# A nanobody against an XRE-family helix-turn-helix domain

## The starting design and how it sits

We begin with a 122-residue nanobody set against a DNA-binding transcriptional regulator from Bacteroidota, of the XRE helix-turn-helix family. The structures and outcomes here are all computed: effects on binding are predicted from modelled interfaces, with nothing measured.

The target sequence is: MDKKELQIAISKRIIQLREEKNISQSELGALCNMDKSNMSRIESGKTSPSIFTLYTIATKLEVDFSELFRFLEKSSENSTQ

The starting nanobody is: QVQLQESGGGLVQAGGSLRLSCAASGTIIIGRAMGWYRQAPGKEREFVATITGDDFIGYADSVKGRFTISRDNAKNTVYLQMNSLKPEDTAVYYCAVRLRSLINPRRTIRYWGQGTQVTVSS

This is the structural model for those sequences.
């Protein structure tokens, strides 16, 4: 998995978890003390959020930090080339 | 049955203040996430302010510094103090509570109030 694919996978996972909690993008941004444009960029998959930013997002969504990376369990199967 | 009733809306001149109330019944608000949302004519409902079950507070950028959310657990009520009101704040304001699903605790169900009209004249 390259950098862009990882950024997109993280962004999709954040959106999924947020929607399960019935939290809007702007509400999550406010909970994380981020302006609207910053949260929008994270969810677009076009940026690499810091580890602390991801920890904050997981904390405000009330999910374990590891839940943000659950998609990696499937991508590890393609290790040869 | 969870019910939310907003009150305190009305007509106010720009620069003025209003205090909205949201009285809850059918659930207690202690430990629950509560929020205020608004919908102007022809627009989608948008987030205004939230207070989490552990009392962390967040605001939409457009209202930061002007609006204050609070709760009174003894009265089972959440408030929105709106200062320095602008015509752009004109909307129906809705209160909401999020409750965890008993089937899947990671999911929530959101219950809405009926709304209260706020009109800010220039």
């Amino acid at each position: 998995m390259d950098k862009k694919e990882l950024q997109i996978a993280i962004s999709k996972r954040i959106i999924q978890l947020r929607e399960e909690k019935n939290i809007s993008q702007s509400e999550l941004g406010a909970l994380c003390n981020m302006d609207k444009s910053n949260m929008s960029r994270i969810e677009s998959g076009k940026t690499s959020p810091s580890i602390f930013t991801l920890y904050t997002i997981a904390t405000k969504l009330e999910v374990d930090f590891s839940e943000l990376f659950r998609f990696l369990e499937k991508s590890s199967e393609n290790s040869t080339q | 049955q969870v019910q939310l009733q907003e009150s305190g809306g009305g007509l106010v001149q720009a620069g003025g203040s209003l205090r909205l109330s949201c009285a809850a019944s059918g659930t207690i608000i202690i430990g629950r996430a509560m929020g205020w949302y608004r919908q102007a004519p022809g627009k989608e409902r948008e987030f205004v302010a939230t207070i989490t079950g552990d009392d962390f507070i967040g605001y939409a950028d457009s209202v930061k510094g002007r609006f204050t959310i609070s709760r009174d657990n003894a009265k089972n009520t959440v408030y929105l103090q709106m200062n320095s009101l602008k015509p752009e704040d004109t909307a129906v304001y809705y209160c909401a509570v999020r409750l965890r699903s008993l089937i899947n605790p990671r999911r929530t169900i959101r219950y809405w109030g009926q709304g209260t009209q706020v009109t800010v004249s220039s």

Residues are numbered sequentially along each chain, without an antibody numbering scheme.

In the middle of the interface, the nanobody's framework meets a target helix. Its F47 lies across the target's S26, E27 and A30, while its Y37 and T50 hydrogen-bond to E27. On one side, CDR2 sets F56 against the target's L31 and K60. On the other, CDR3 runs along the target's E20, K21 and N22, with its R106 forming a salt bridge to E20 and its R98 forming one to E27.

At each step, we make substitutions in the best design so far, the incumbent, and compare the result with it.

## The CDR2 and CDR3 patches

Step 1 pairs F56→Y with R107→I. The nanobody's F56 rests on the target's L31 and K60, and its R107 leans on the target's E20. The modelled interaction gets stronger, and this variant becomes the incumbent. Y56 now lies against T59 and K60, and I107 keeps the contact with E20. Nearby, the nanobody's T52 settles onto L31 and hydrogen-bonds to the target's E62, although T108 loses a bond to the backbone of K21. A better-seated CDR2 may explain the gain, but we cannot divide the credit between the substitutions.

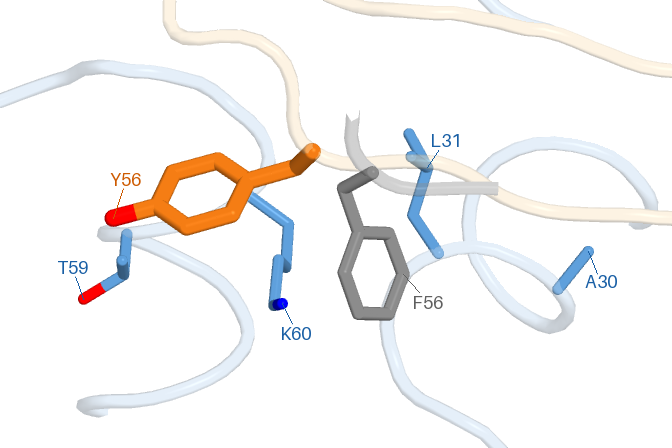
F56→Y beside the target's A30, L31, T59 and K60, with the old side chain gray, the new one orange and target residues blue. Throughout, dashed lines are the polar contacts of just the one model drawn; a bond that most other predictions lack is treated as absent in the text.

Step 2 combines R106→E and R110→H in CDR3. R106 forms a salt bridge with the target's E20, while sitting near the positive R13. R110 bridges to the target's E27 and hydrogen-bonds to both the side chain and backbone of N22. The result is a predicted loss, so the incumbent stays. E106 puts a negative charge beside E20, and H110 still bonds to the N22 side chain but gives up its backbone and E27. These acidic target residues probably favor positive partners, though either substitution could account for the loss.

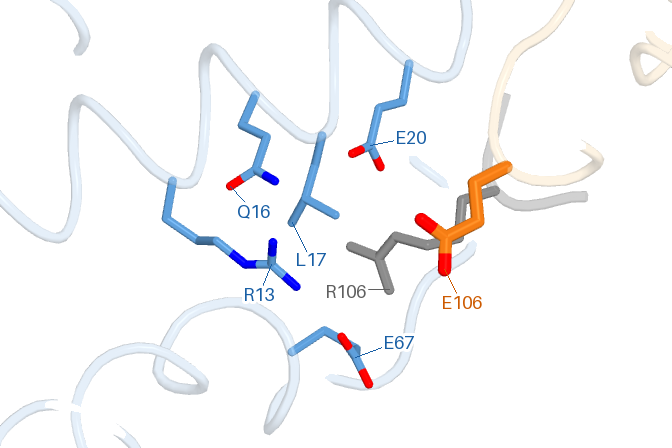
R106→E among the target's R13, Q16, L17, E20 and E67.

## CDR2 along the target's A30 and L31

Step 3 is Y59→W, at a nanobody residue that only grazes the target's A30. This is predicted to weaken binding, and we keep tyrosine. The tryptophan makes no more of A30 than its predecessor does, but other contacts shift. Y56 gains contact and a hydrogen bond with the target's L31, while T52 loses L31 and E62, and Y37 no longer presses against E27. The nanobody's R100 also comes near the target's K21, another positive charge. The larger ring seems to disturb the fit while adding little itself.

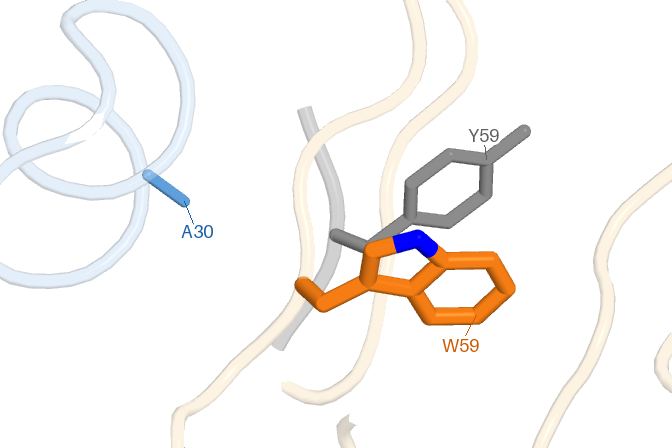
Y59→W next to the target's A30.

Step 4 brings Y56→P together with I109→W. Y56 lies against the target's T59 and K60, and I109 just brushes its N22. The modelled interaction gets much weaker, and the pair is dropped. The model cannot place this variant reliably, so we have no new contacts to read. Proline removes the aromatic ring and constrains the CDR2 backbone, and tryptophan might crowd CDR3. Either could be responsible.

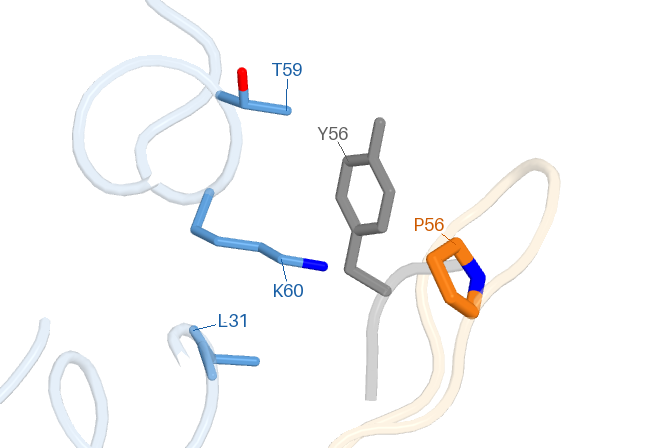
Y56→P with the target's L31, T59 and K60.

In step 5 we have G58→Y, where the nanobody's glycine makes glancing contact with the target's A30 and L31. A large predicted loss follows, and glycine stays. Again there is no trustworthy bound arrangement, but this time a single substitution is the cause. Glycine probably lets the target helix come close, leaving no room for a tyrosine ring. So a residue that makes little contact can still matter a great deal.

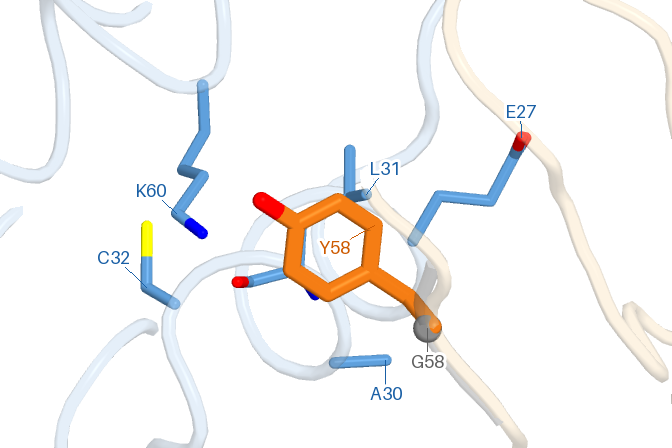
G58→Y laid onto the earlier design's pose, near the target's E27, A30, L31, C32 and K60.

## The target's T59–E62 and E20–N22 stretches

Step 6 takes Y56→W with T108→L. Y56 sits on the target's T59 and K60. T108 leans on the target's K21 and uses its own backbone to hydrogen-bond with E20 and N22. Together the substitutions are predicted to strengthen binding, and both pass into the new incumbent. W56 and L108 keep the same partners, so the contacts alone do not explain the gain. One possibility is that larger nonpolar side chains better cover the hydrocarbon stems of the target's lysines.

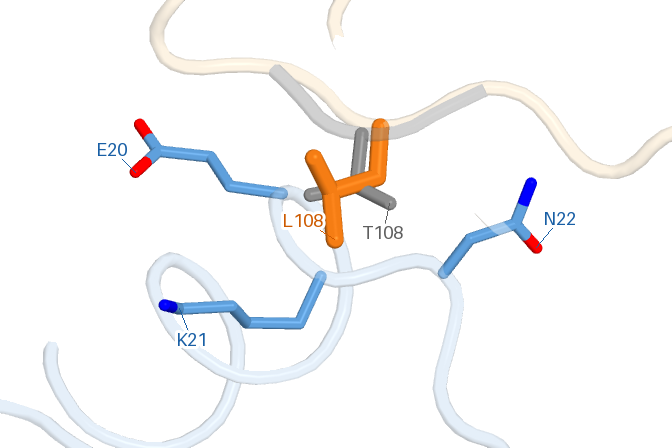
T108→L against the target's E20, K21 and N22.

Step 7 is D54→R. The nanobody's D54 touches the target's E62 and hydrogen-bonds to it through the backbone, with the two negative side chains close together. We get a predicted gain, and R54 is carried forward. The arginine preserves the contact and the backbone bond, and W56 now reaches E62 too, though R98 and R110 each lose a hydrogen bond to the target's N22. No salt bridge to E62 appears. The likeliest benefit is therefore relief of the repulsion between two acids.

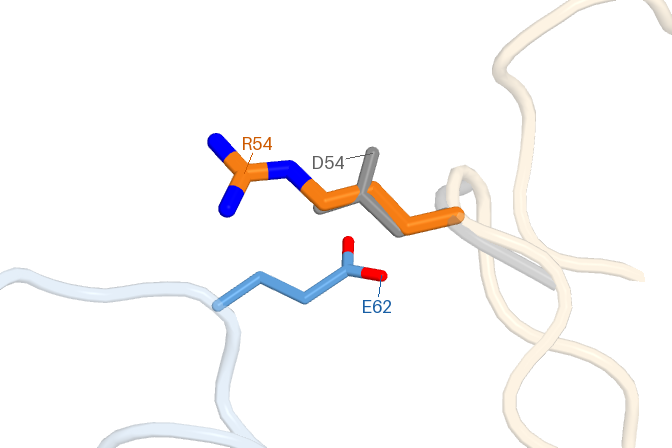
D54→R beside the target's E62.

Step 8 joins T52→E to L108→F. T52 rests on the target's L31 and hydrogen-bonds to E62, while L108 covers K21 and makes the backbone bonds to E20 and N22. Binding is predicted to weaken sharply, leaving the incumbent in place. The variant has no dependable modelled position. Glutamate at 52 would probably bring negative charge back toward E62, and phenylalanine may be too bulky at 108, but we cannot separate these effects.

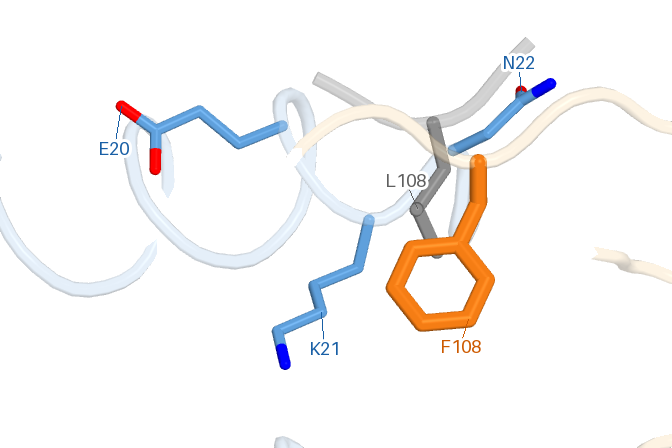
L108→F with the target's E20, K21 and N22.

## Across CDR1, CDR2 and CDR3

Step 9 makes I28→T in CDR1 and D55→G in CDR2, neither of which starts with a lasting contact to the target. Predicted binding is about the same, and the incumbent holds. T28 stays clear, G55 skims the target's E62, and the nanobody's T50 picks up a hydrogen bond to E27. Both positions seem too peripheral for these substitutions to count for much.

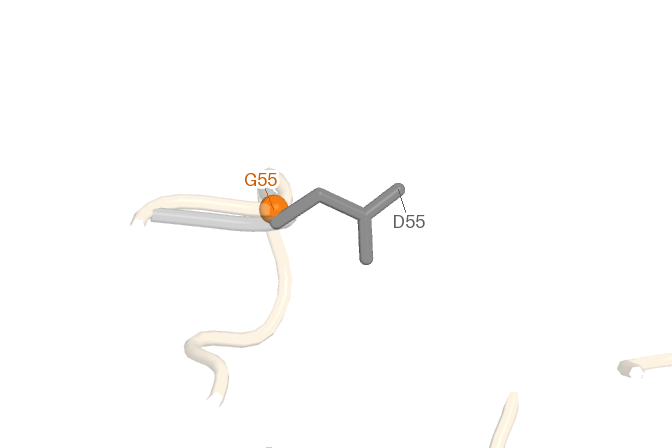
D55→G, with no target residue near enough to draw.

Step 10 pairs W56→Y with L99→V. W56 spans the target's T59, K60 and E62, whereas L99 has no regular partner there. The modelled interaction hardly changes, so we keep the incumbent. Y56 reaches the same target residues, and V99 remains out of contact. Elsewhere, T50 bonds to E27 and R100 nears the target's K21. Either ring appears to serve at 56, which hints, without proving it, that L108 contributed to the gain in step 6.

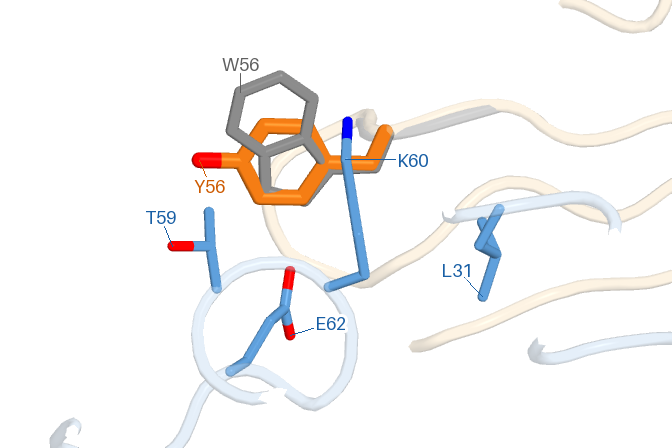
W56→Y beside the target's L31, T59, K60 and E62.

Step 11 tries D55→G with I57→T. D55 has no consistent target contact, and I57 lightly touches the target's A30 and L31. There is no clear predicted gain or loss, and neither is kept. G55 skims E62, T57 retains the light contact, and R110 recovers a hydrogen bond to the target's N22. Neither replaced side chain seems to carry much of the interface.

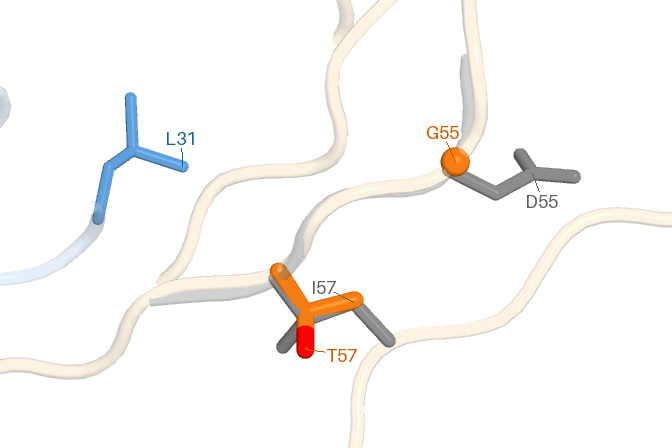
I57→T and D55→G, with the target's L31.

Step 12 is A33→G, at a CDR1 position that does not engage the target. The prediction stays about level, and alanine remains. Glycine makes no steady contact either. Hydrogen bonds from the nanobody's K64 to the target's N33, and from R98 to the backbone of K21, drop out, which suggests that the interface depends little on them.

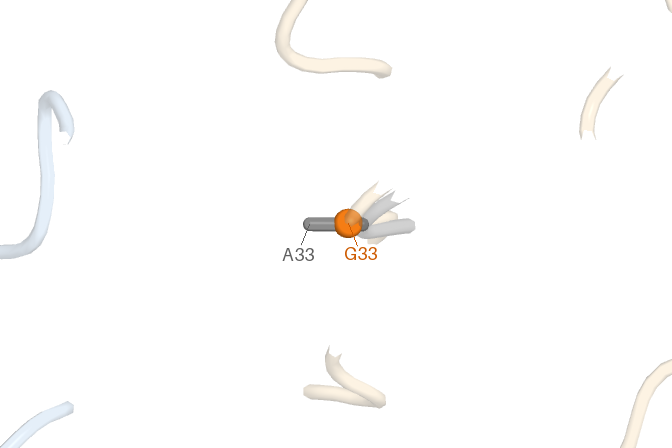
A33→G, with no target residue within drawing range.

Step 13 introduces L102→R in CDR3, where the leucine has no stable target partner. Predicted binding is essentially unchanged, and the incumbent stands. The arginine also finds no partner, and R106 is no longer close to the target's R13. Compare this with position 54: adding positive charge seems to help only where it meets a suitable target residue.

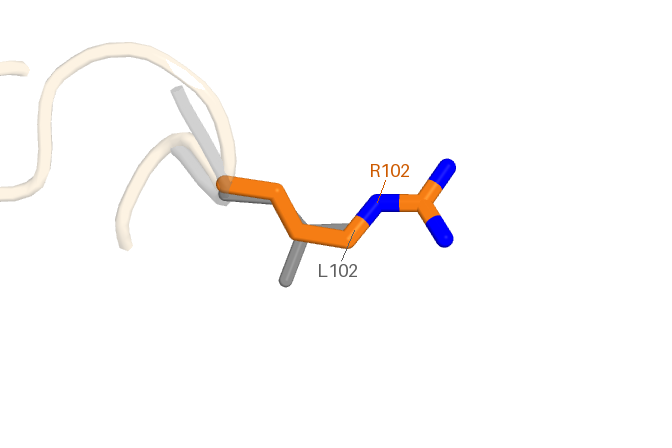
L102→R, with no target residue close enough to show.

Step 14 takes D55→G alone, again removing an aspartate with no lasting target contact. The modelled interaction is about as strong as before, so D55 stays. G55 brushes the target's E62 and T50 bonds to E27, while Y37 stops pressing on E27 and R106 is clear of R13. Unlike D54, this aspartate is apparently too far from E62 for its charge to matter much.

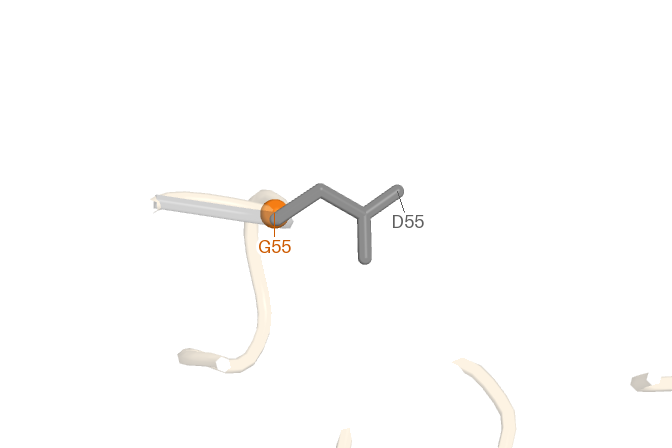
D55→G on its own, with no target residue near enough to appear.

Step 15 isolates I57→T, where the isoleucine grazes the target's A30 and L31. It makes little difference to predicted binding and is not adopted. Threonine grazes the same residues, while W56 loses touch with E62 and K64 loses its bond to N33. So slight a contact probably has little need of a hydrophobic side chain.

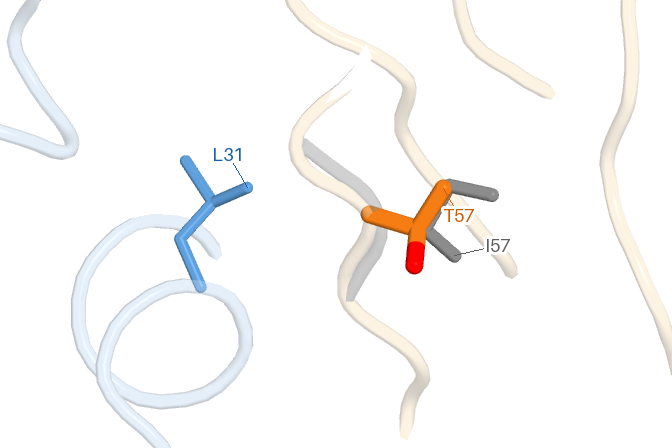
I57→T near the target's L31.

Step 16 is I30→R, at a CDR1 residue with no regular contact to the target. The predicted effect is negligible, and the incumbent is retained. R30 gains no partner, presumably because this part of CDR1 lies outside the interface.

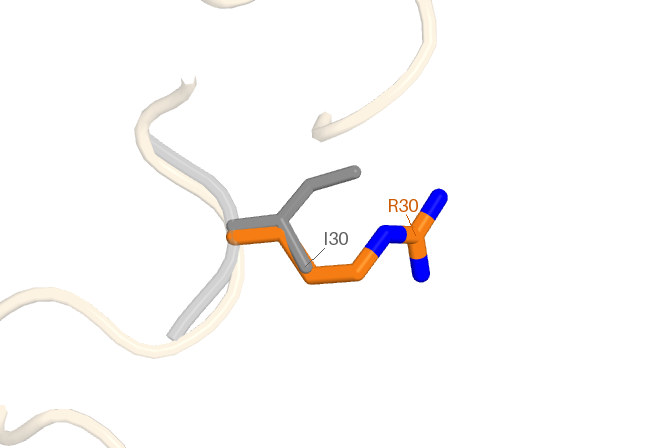
I30→R, with no target residue close enough to include.

## The whole interface

The best design overall is the one from step 7, carrying D54→R, F56→W, R107→I and T108→L. It is predicted to bind far more strongly than the starting nanobody, and its interface is modelled with confidence.

Its sequence is: QVQLQESGGGLVQAGGSLRLSCAASGTIIIGRAMGWYRQAPGKEREFVATITGRDWIGYADSVKGRFTISRDNAKNTVYLQMNSLKPEDTAVYYCAVRLRSLINPRILIRYWGQGTQVTVSS

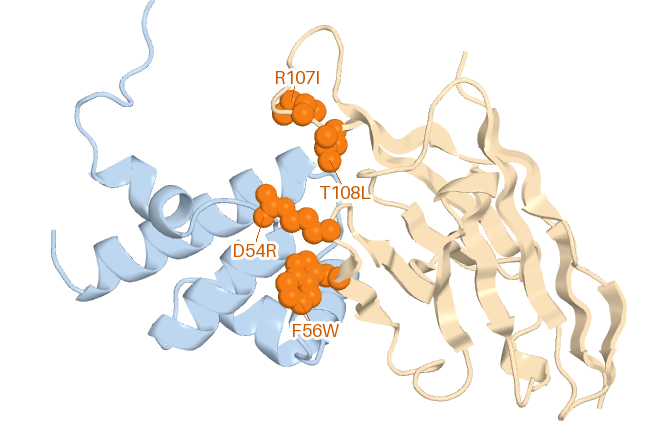
The final complex, with the target pale blue, the nanobody pale orange and the side chains that differ from the start as orange spheres.

So what does this target want? In CDR2, the predictions favor an aromatic ring at 56, tryptophan or tyrosine, against the target's T59, K60 and E62. They favor arginine over aspartate at 54, beside E62, and the best design keeps the small, polar T52 between the target's L31 and E62. In the middle, the nanobody's Y37 and F47 hold the helix around E27, though neither is varied here.

In CDR3, the favored design has R106 and R110 as positive partners for the target's E20 and E27. Its aliphatic I107 and L108 lie against E20 and K21, with the backbone at 108 bonding to E20 and N22. The evidence for these choices comes from paired substitutions.

The predictions argue against acidic side chains facing the target's glutamates, and against tyrosine in place of G58 or tryptophan in place of Y59. Proline at 56, tryptophan at 109, glutamate at 52 and phenylalanine at 108 are suspect, each as half of a pair with a large predicted loss. The substitutions tried at nanobody positions 28, 30, 33, 55, 57, 99 and 102 leave predicted binding about the same, so the modelled gains lie where CDR2 and CDR3 press against the target.